# Changing a minibinder at the histidine cluster of a zinc-dependent peptidase

A glutamate flanked by histidines marks the binding site on this target, a zinc-dependent peptidase from Acidobacteriota. The binding changes described here were estimated by computer from predicted structures, and nothing was measured.

Target: MNVRLLGLGEVPPKLAEAVLAGLPRPFSGGEIGRLAVSLERCYDRTRAQVDAACLIEQVPEPEPDWSALALTGVDLFMPALTYVFGVSHLGGRRGIVSWFRLHPEEEDADTQARFTRRITTEVVHELGHGMGLVHCVVPDCAMHRSLWPEGVDLKRPEYCPACLATLTSL

Starting binder: MYELTLDIEVKDRELELEAIVYDIETGKPAKLLKFQGISYLESPSLSKEEVEEISKQYLEIASNSLGVSEDKIEVVATLNQ

Backbone model:
Amino acid sequence: MNVRLLGLGEVPPKLAEAVLAGLPRPFSGGEIGRLAVSLERCYDRTRAQVDAACLIEQVPEPEPDWSALALTGVDLFMPALTYVFGVSHLGGRRGIVSWFRLHPEEEDADTQARFTRRITTEVVHELGHGMGLVHCVVPDCAMHRSLWPEGVDLKRPEYCPACLATLTSL
Amino acid sequence: MYELTLDIEVKDRELELEAIVYDIETGKPAKLLKFQGISYLESPSLSKEEVEEISKQYLEIASNSLGVSEDKIEVVATLNQ
């Protein structure tokens, strides 16, 4: 499975490259591009956030052997939720990840590495949904549900053996 | 025919929500949104009216994403609080 990582807004090139390079099996390669869409249609001025359900419909449908994932620094929401880290079409090979809520609070020599790992973990999570995986009960699986940035730190940017077996049997 | 399952959990004024659409004929997940997020509530619980509004908002999302009318989607909301 190849991954098209689509930058929306200002995305540091080194961050996008690191995320793509950090993807586990079954992802074997990919490319970095841009999602050239206007946020105005999906922007909520009162919240200062972008409606994730609106925005994901603007992510191009990928070719059969590809997944498309938009990566952005804008804050996202879904109805009834204050924020989301990401959203995906289940089995639809399209998703979005926002790093807006993933910034580490502590600033030290390892801050950038922790930030990149959080983003990569959530990208792997949304890519898993795009391939049809649901949430997993295994605590360190990328498919385990994370509601907080620190909870993301408890996971690996990898699928557990059961989830990986499901992906390879599809 | 589709079923939108909303799994809503409230714990310590924190709202968690999961929405999955299934194709009833196959029993498999349909193309629909999955997400991770949270909300903080002013009240320790959600009212029936609040659950109904959430259900309506997610039904509209499911209808738009699948390209089918809302009457083709059954909503099952489960609230744990």

That glutamate, the target's Glu126, sat with its His125, His129 and His135 beside an exposed strand, against which the 81-residue binder laid its third strand. Each variant was compared with the parent, the best design up to then. Residues below are the binder's unless assigned to the target.

## Glu14Gln + Tyr58Trp

With Glu14Gln + Tyr58Trp, the binder was predicted to grip the target worse. Tyr58, in the helix, had rested against target Met78 and Pro79 and hydrogen-bonded to that proline's backbone. Tryptophan, lacking the hydroxyl, kept only the methionine contact. Gln14 also let go of target Trp148, so either loss could have mattered.

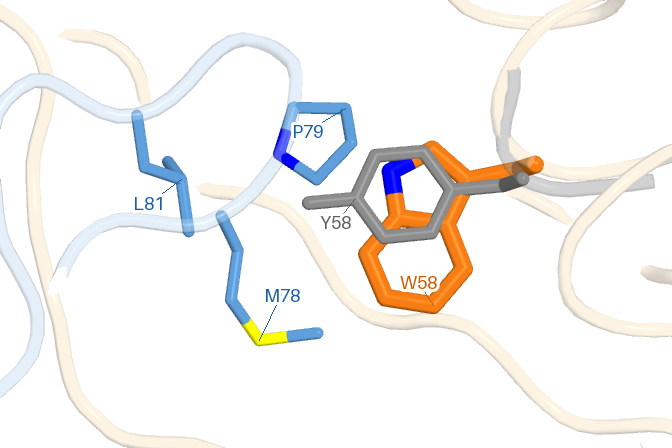
Tyr58Trp near target Met78, Pro79 and Leu81, with the old side chain gray, the new one orange and target residues blue. Only one of the repeated predictions is pictured each time, with dashes for its possible hydrogen bonds; some don't hold up in repeat predictions, and the text doesn't count them.

## Phe35Ile + Gln57Arg

The Phe35Ile + Gln57Arg mutant was expected to bind about as avidly as the parent. Isoleucine retained target Met78 and Leu81 but no longer reached its Val84 and Val87, while Arg57 still lay against target Pro79. A smaller hydrophobic residue seemed tolerable on this nonpolar patch.

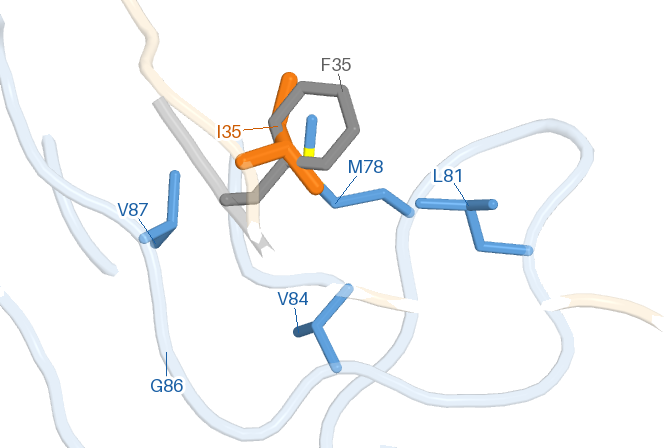
Phe35Ile beside target Met78, Leu81, Val84 and Val87.

## Ile38Asn + Ser65Thr

Given Ile38Asn + Ser65Thr, the binder was predicted to bind better, and this variant became the parent. Asn38 preserved isoleucine's contacts, including backbone hydrogen bonds to target Thr82 and Tyr83, and Thr65 only grazed the target. Elsewhere, Glu18 gained a salt bridge to target Arg145, and Gln36 a backbone bond to target Gly86. Whether these new bonds accounted for the gain was unclear.

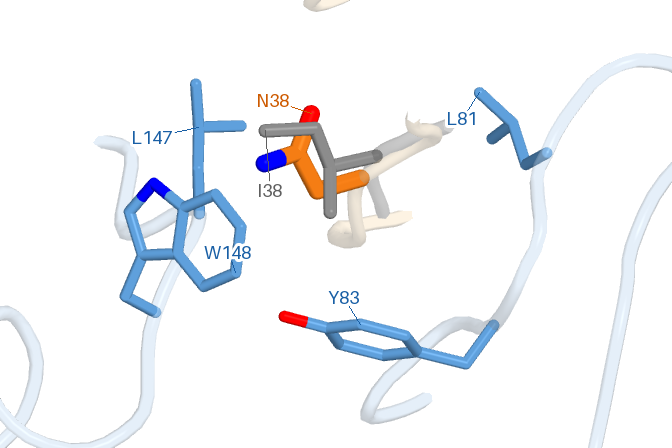
Ile38Asn near target Tyr83, Leu147 and Trp148.

## Leu32Phe + Asn64Lys

The computed verdict on Leu32Phe + Asn64Lys was a probable gain in affinity, and both changes were carried forward. Loop residue 32 kept its backbone bond to target Leu90, position 64 made no lasting target contact, and the Glu18 salt bridge disappeared. The contacts did not explain the gain.

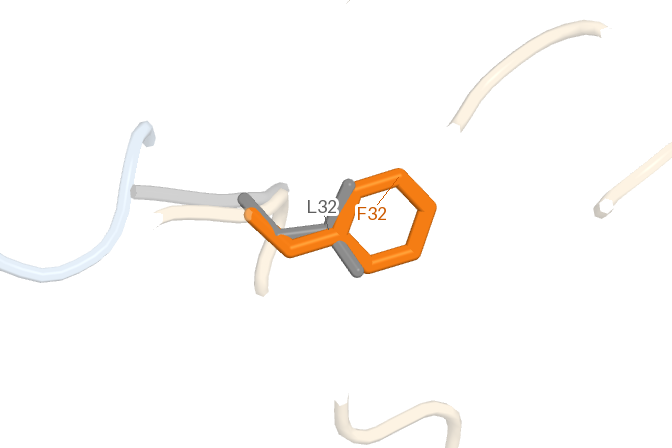
Leu32Phe, with no target residue near enough to draw.

## Leu15Ile + Leu17Lys + Phe32Trp + Ile61Thr

Following Leu15Ile + Leu17Lys + Phe32Trp + Ile61Thr, the complex showed severely impaired predicted binding. The binder could not be placed reliably, so its new contacts were unknown. Ile61 had nestled against target Ala53 and Pro79, nonpolar partners that might suit threonine less well. Lysine at 17 may also have disturbed the binder's fold.

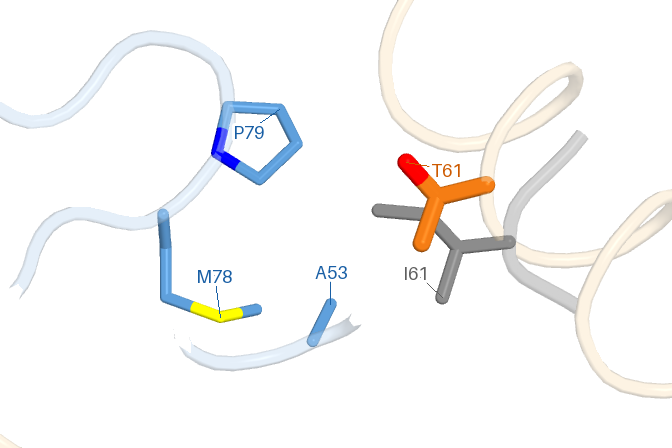
Ile61Thr with target Ala53, Met78 and Pro79.

## Lys34Val + Gln36Ala + Gly37Ser + Thr65Ser

With Lys34Val + Gln36Ala + Gly37Ser + Thr65Ser, the modelled grip weakened. Positions 34 and 36 lost their backbone bonds to target Ser88 and Phe85, and alanine could not replace glutamine's side-chain bonds to target Glu122 and Ser146. Val34 instead met target Met78 and Val87, suggesting that the strand had slipped. Both new serines made only glancing contact.

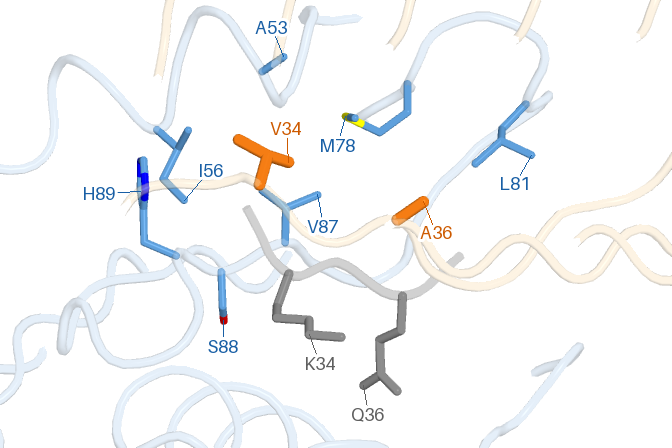
Gln36Ala and Lys34Val, with the old binder laid onto the new pose, near target Met78, Leu81, Val87 and Ser88.

## Leu15Tyr + Leu17Arg

The Leu15Tyr + Leu17Arg mutant was predicted to bind far less avidly than the parent. Both new residues, in the second strand, hydrogen-bonded to the backbone of target Ala80. However, position 17 lost its backbone bond to target Arg145, and Ser39 its bond to target Thr82. Larger, more polar side chains may have crowded a space suited to leucine.

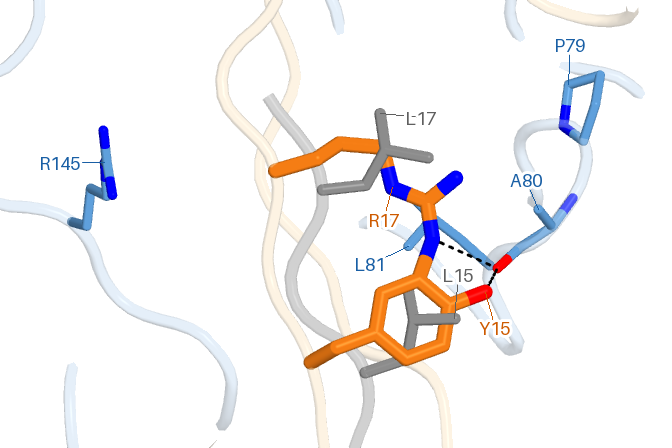
Leu17Arg and Leu15Tyr near target Ala80, Leu81 and Arg145.

## Glu14Trp + Ser39Trp

Given Glu14Trp + Ser39Trp, the binder was expected to bind much worse. Trp14 leaned on target Trp148, but Trp39 gave up serine's hydrogen bonds to target Ala80 and Thr82. Neighbouring Asn38 lost its backbone bond to target Tyr83, as though the bulky ring had pried the strands apart.

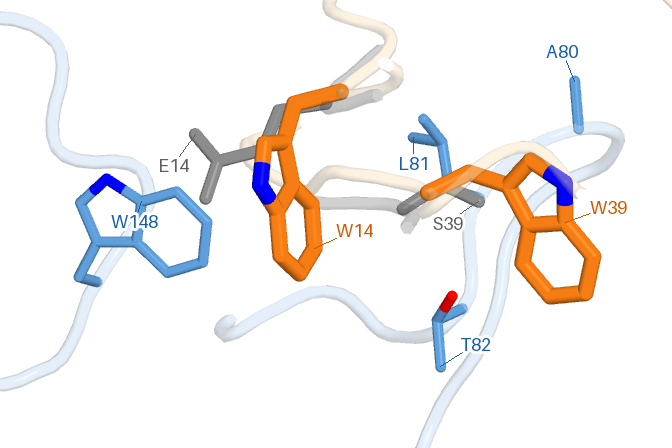
Ser39Trp and Glu14Trp with target Ala80, Leu81, Thr82 and Trp148.

## Lys34Pro + Gln36His

For Lys34Pro + Gln36His, the prediction was a probable loss in affinity. Pro34 retained lysine's contacts, and His36 hydrogen-bonded to target Glu122 and His125. However, position 36 released target Ser146, and Phe35 released target Val87. Proline, rigid and without an amide hydrogen, may have strained the strand.

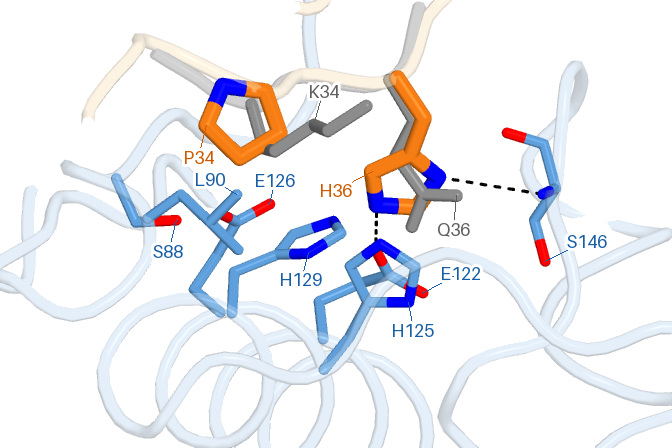
Gln36His and Lys34Pro near target Ser88, Glu122, His125 and His129.

## Gln36Glu + Asn38Gln

Following Gln36Glu + Asn38Gln, modelled binding was essentially unchanged. Glu36 hydrogen-bonded to target His125, His129 and His135, but brought negative charge close to target Glu122 and Glu126. Gln38 lost the backbone bond to target Tyr83. Gains and losses may have cancelled.

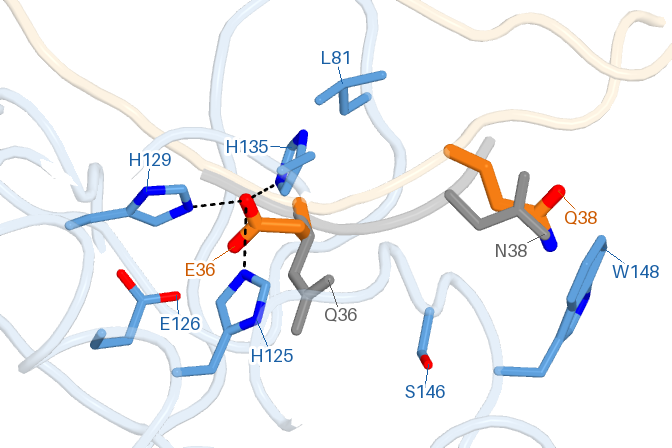
Gln36Glu and Asn38Gln with target His125, Glu126, His129, His135 and Trp148.

## Leu33Phe + Phe35Lys + Gly37Gln + Asn38Ser

With Leu33Phe + Phe35Lys + Gly37Gln + Asn38Ser, the predicted grip was far worse. Phe33 left target Ala53 and Ile56, Lys35 put a charge on the hydrophobic patch, and Gln37 merely brushed the target. Positions 36 and 38 lost their backbone bonds to the target strand, suggesting a broad failure of pairing.

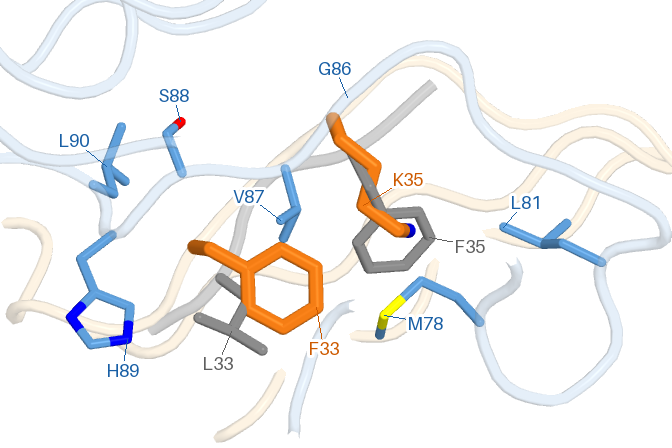
Phe35Lys and Leu33Phe near target Met78, Leu81, Val87 and His89.

## Lys31Tyr + Lys34Asn + Phe35Ile + Gly37Met

The Lys31Tyr + Lys34Asn + Phe35Ile + Gly37Met mutant was expected to bind much less avidly. Tyr31 reached target His89, Asn34 bonded to target His129 and His135, and Met37 pressed against target Leu81, Tyr83 and Val84. Yet positions 32 and 34 lost their backbone bonds to the target. Since Ile35 had been tolerated earlier, suspicion fell on the other changes, perhaps on bulk replacing glycine.

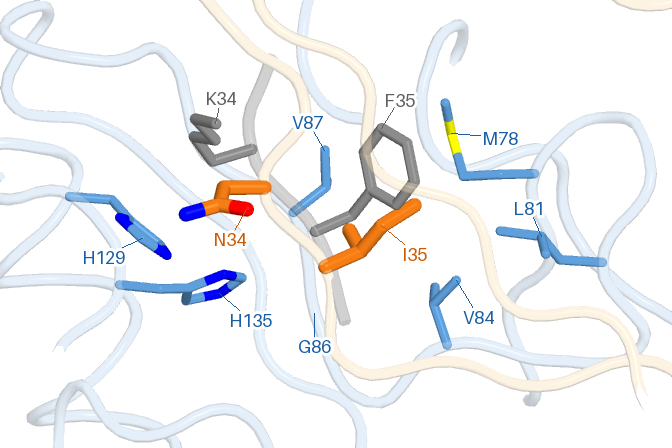
Lys34Asn and Phe35Ile with target Met78, Leu81, His129 and His135.

## Lys34Gln + Ser39Gly

Given Lys34Gln + Ser39Gly, the binder was expected to bind better, and this became the parent. Gln34 kept the backbone bond to target Ser88 and contact with its Leu90 and His129. Gly39 surrendered serine's hydrogen bonds, but Tyr40 gained a backbone bond to target Thr82. Removing a side chain may have let the strand settle closer, although losing lysine's charge could also have helped.

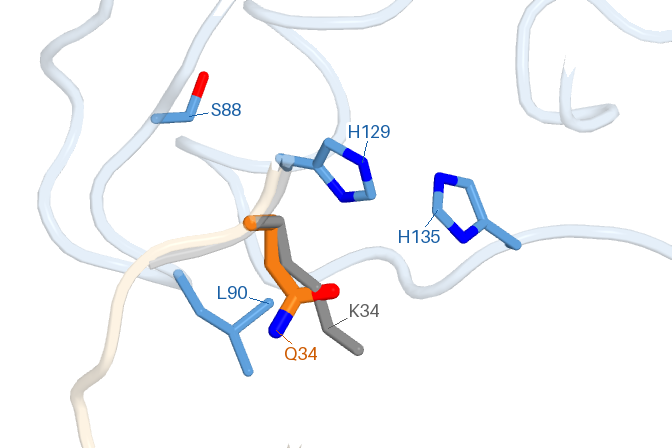
Lys34Gln beside target Ser88, Leu90, His129 and His135.

## Val21Ala + Pro29Val + Gln36Asp + Glu42Ser

The computed reading of Val21Ala + Pro29Val + Gln36Asp + Glu42Ser was a probable gain in affinity, and all were kept. Asp36 held the backbone bond to target Phe85 while trading bonds to target Glu122, Ser146 and Lys155 for bonds to its His125 and His135. Shorter than glutamate, it came near the like charge of target Glu126 but not Glu122. The other positions had little or no target contact, making Asp36 a plausible but unproven cause.

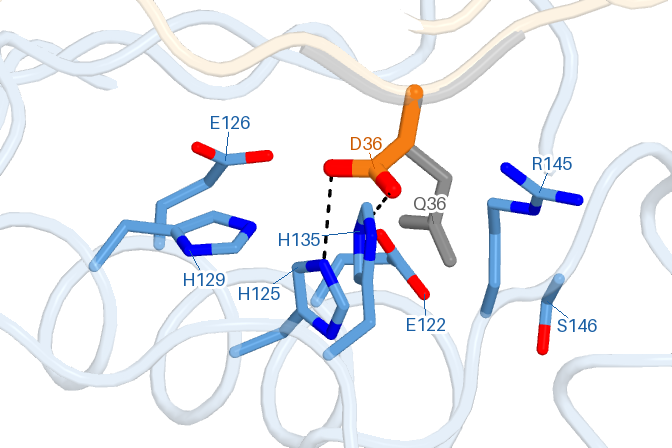
Gln36Asp among target Glu122, His125, Glu126, His129 and His135.

## Phe32Leu + Tyr40Arg

Following Phe32Leu + Tyr40Arg, the complex showed impaired predicted binding, and the parent stayed. Both positions kept their backbone bonds, but Arg40 lost tyrosine's close fit against target Thr82. The result also agreed with the earlier gain involving Phe32, though neither variant isolated that residue.

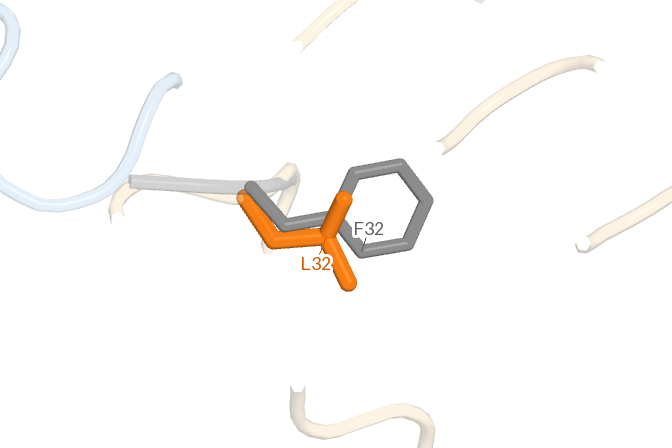
Phe32Leu, with no target residue within drawing range.

## What the predictions favor

The best design was the variant that introduced Val21Ala + Pro29Val + Gln36Asp + Glu42Ser. It also carried Leu32Phe, Lys34Gln, Ile38Asn, Ser39Gly, Asn64Lys and Ser65Thr, and was confidently modelled, with far better predicted binding than the start.

Final binder: MYELTLDIEVKDRELELEAIAYDIETGKVAKFLQFDGNGYLSSPSLSKEEVEEISKQYLEIASKTLGVSEDKIEVVATLNQ

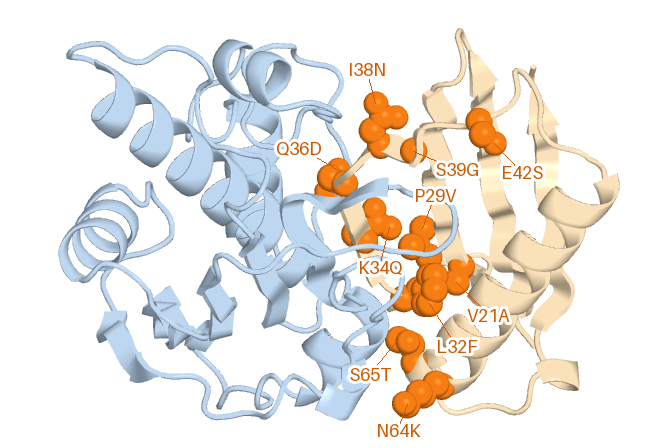
The final complex, with the target pale blue, the binder pale orange and side chains that differ from the start as orange spheres.

Above all, the predictions favored intact backbone pairing, from binder positions 32, 34, 36, 38 and 40 to the target stretch between Thr82 and Leu90. Along it, they favored hydrophobic Leu33 and Phe35 on the target's nonpolar patch, a short acid at 36 facing its histidines, and glycine at 37 and 39. Gln34, Asn38 and aromatic residues at 32 and 40 completed the preferred segment, while Tyr58 and Ile61 covered target Pro79.

The changes to avoid, judging from combined variants, were bulk at 37 or 39, charge at 35, proline at 34, and long basic residues at 17. New side-chain contacts generally did not make up for broken strand pairing.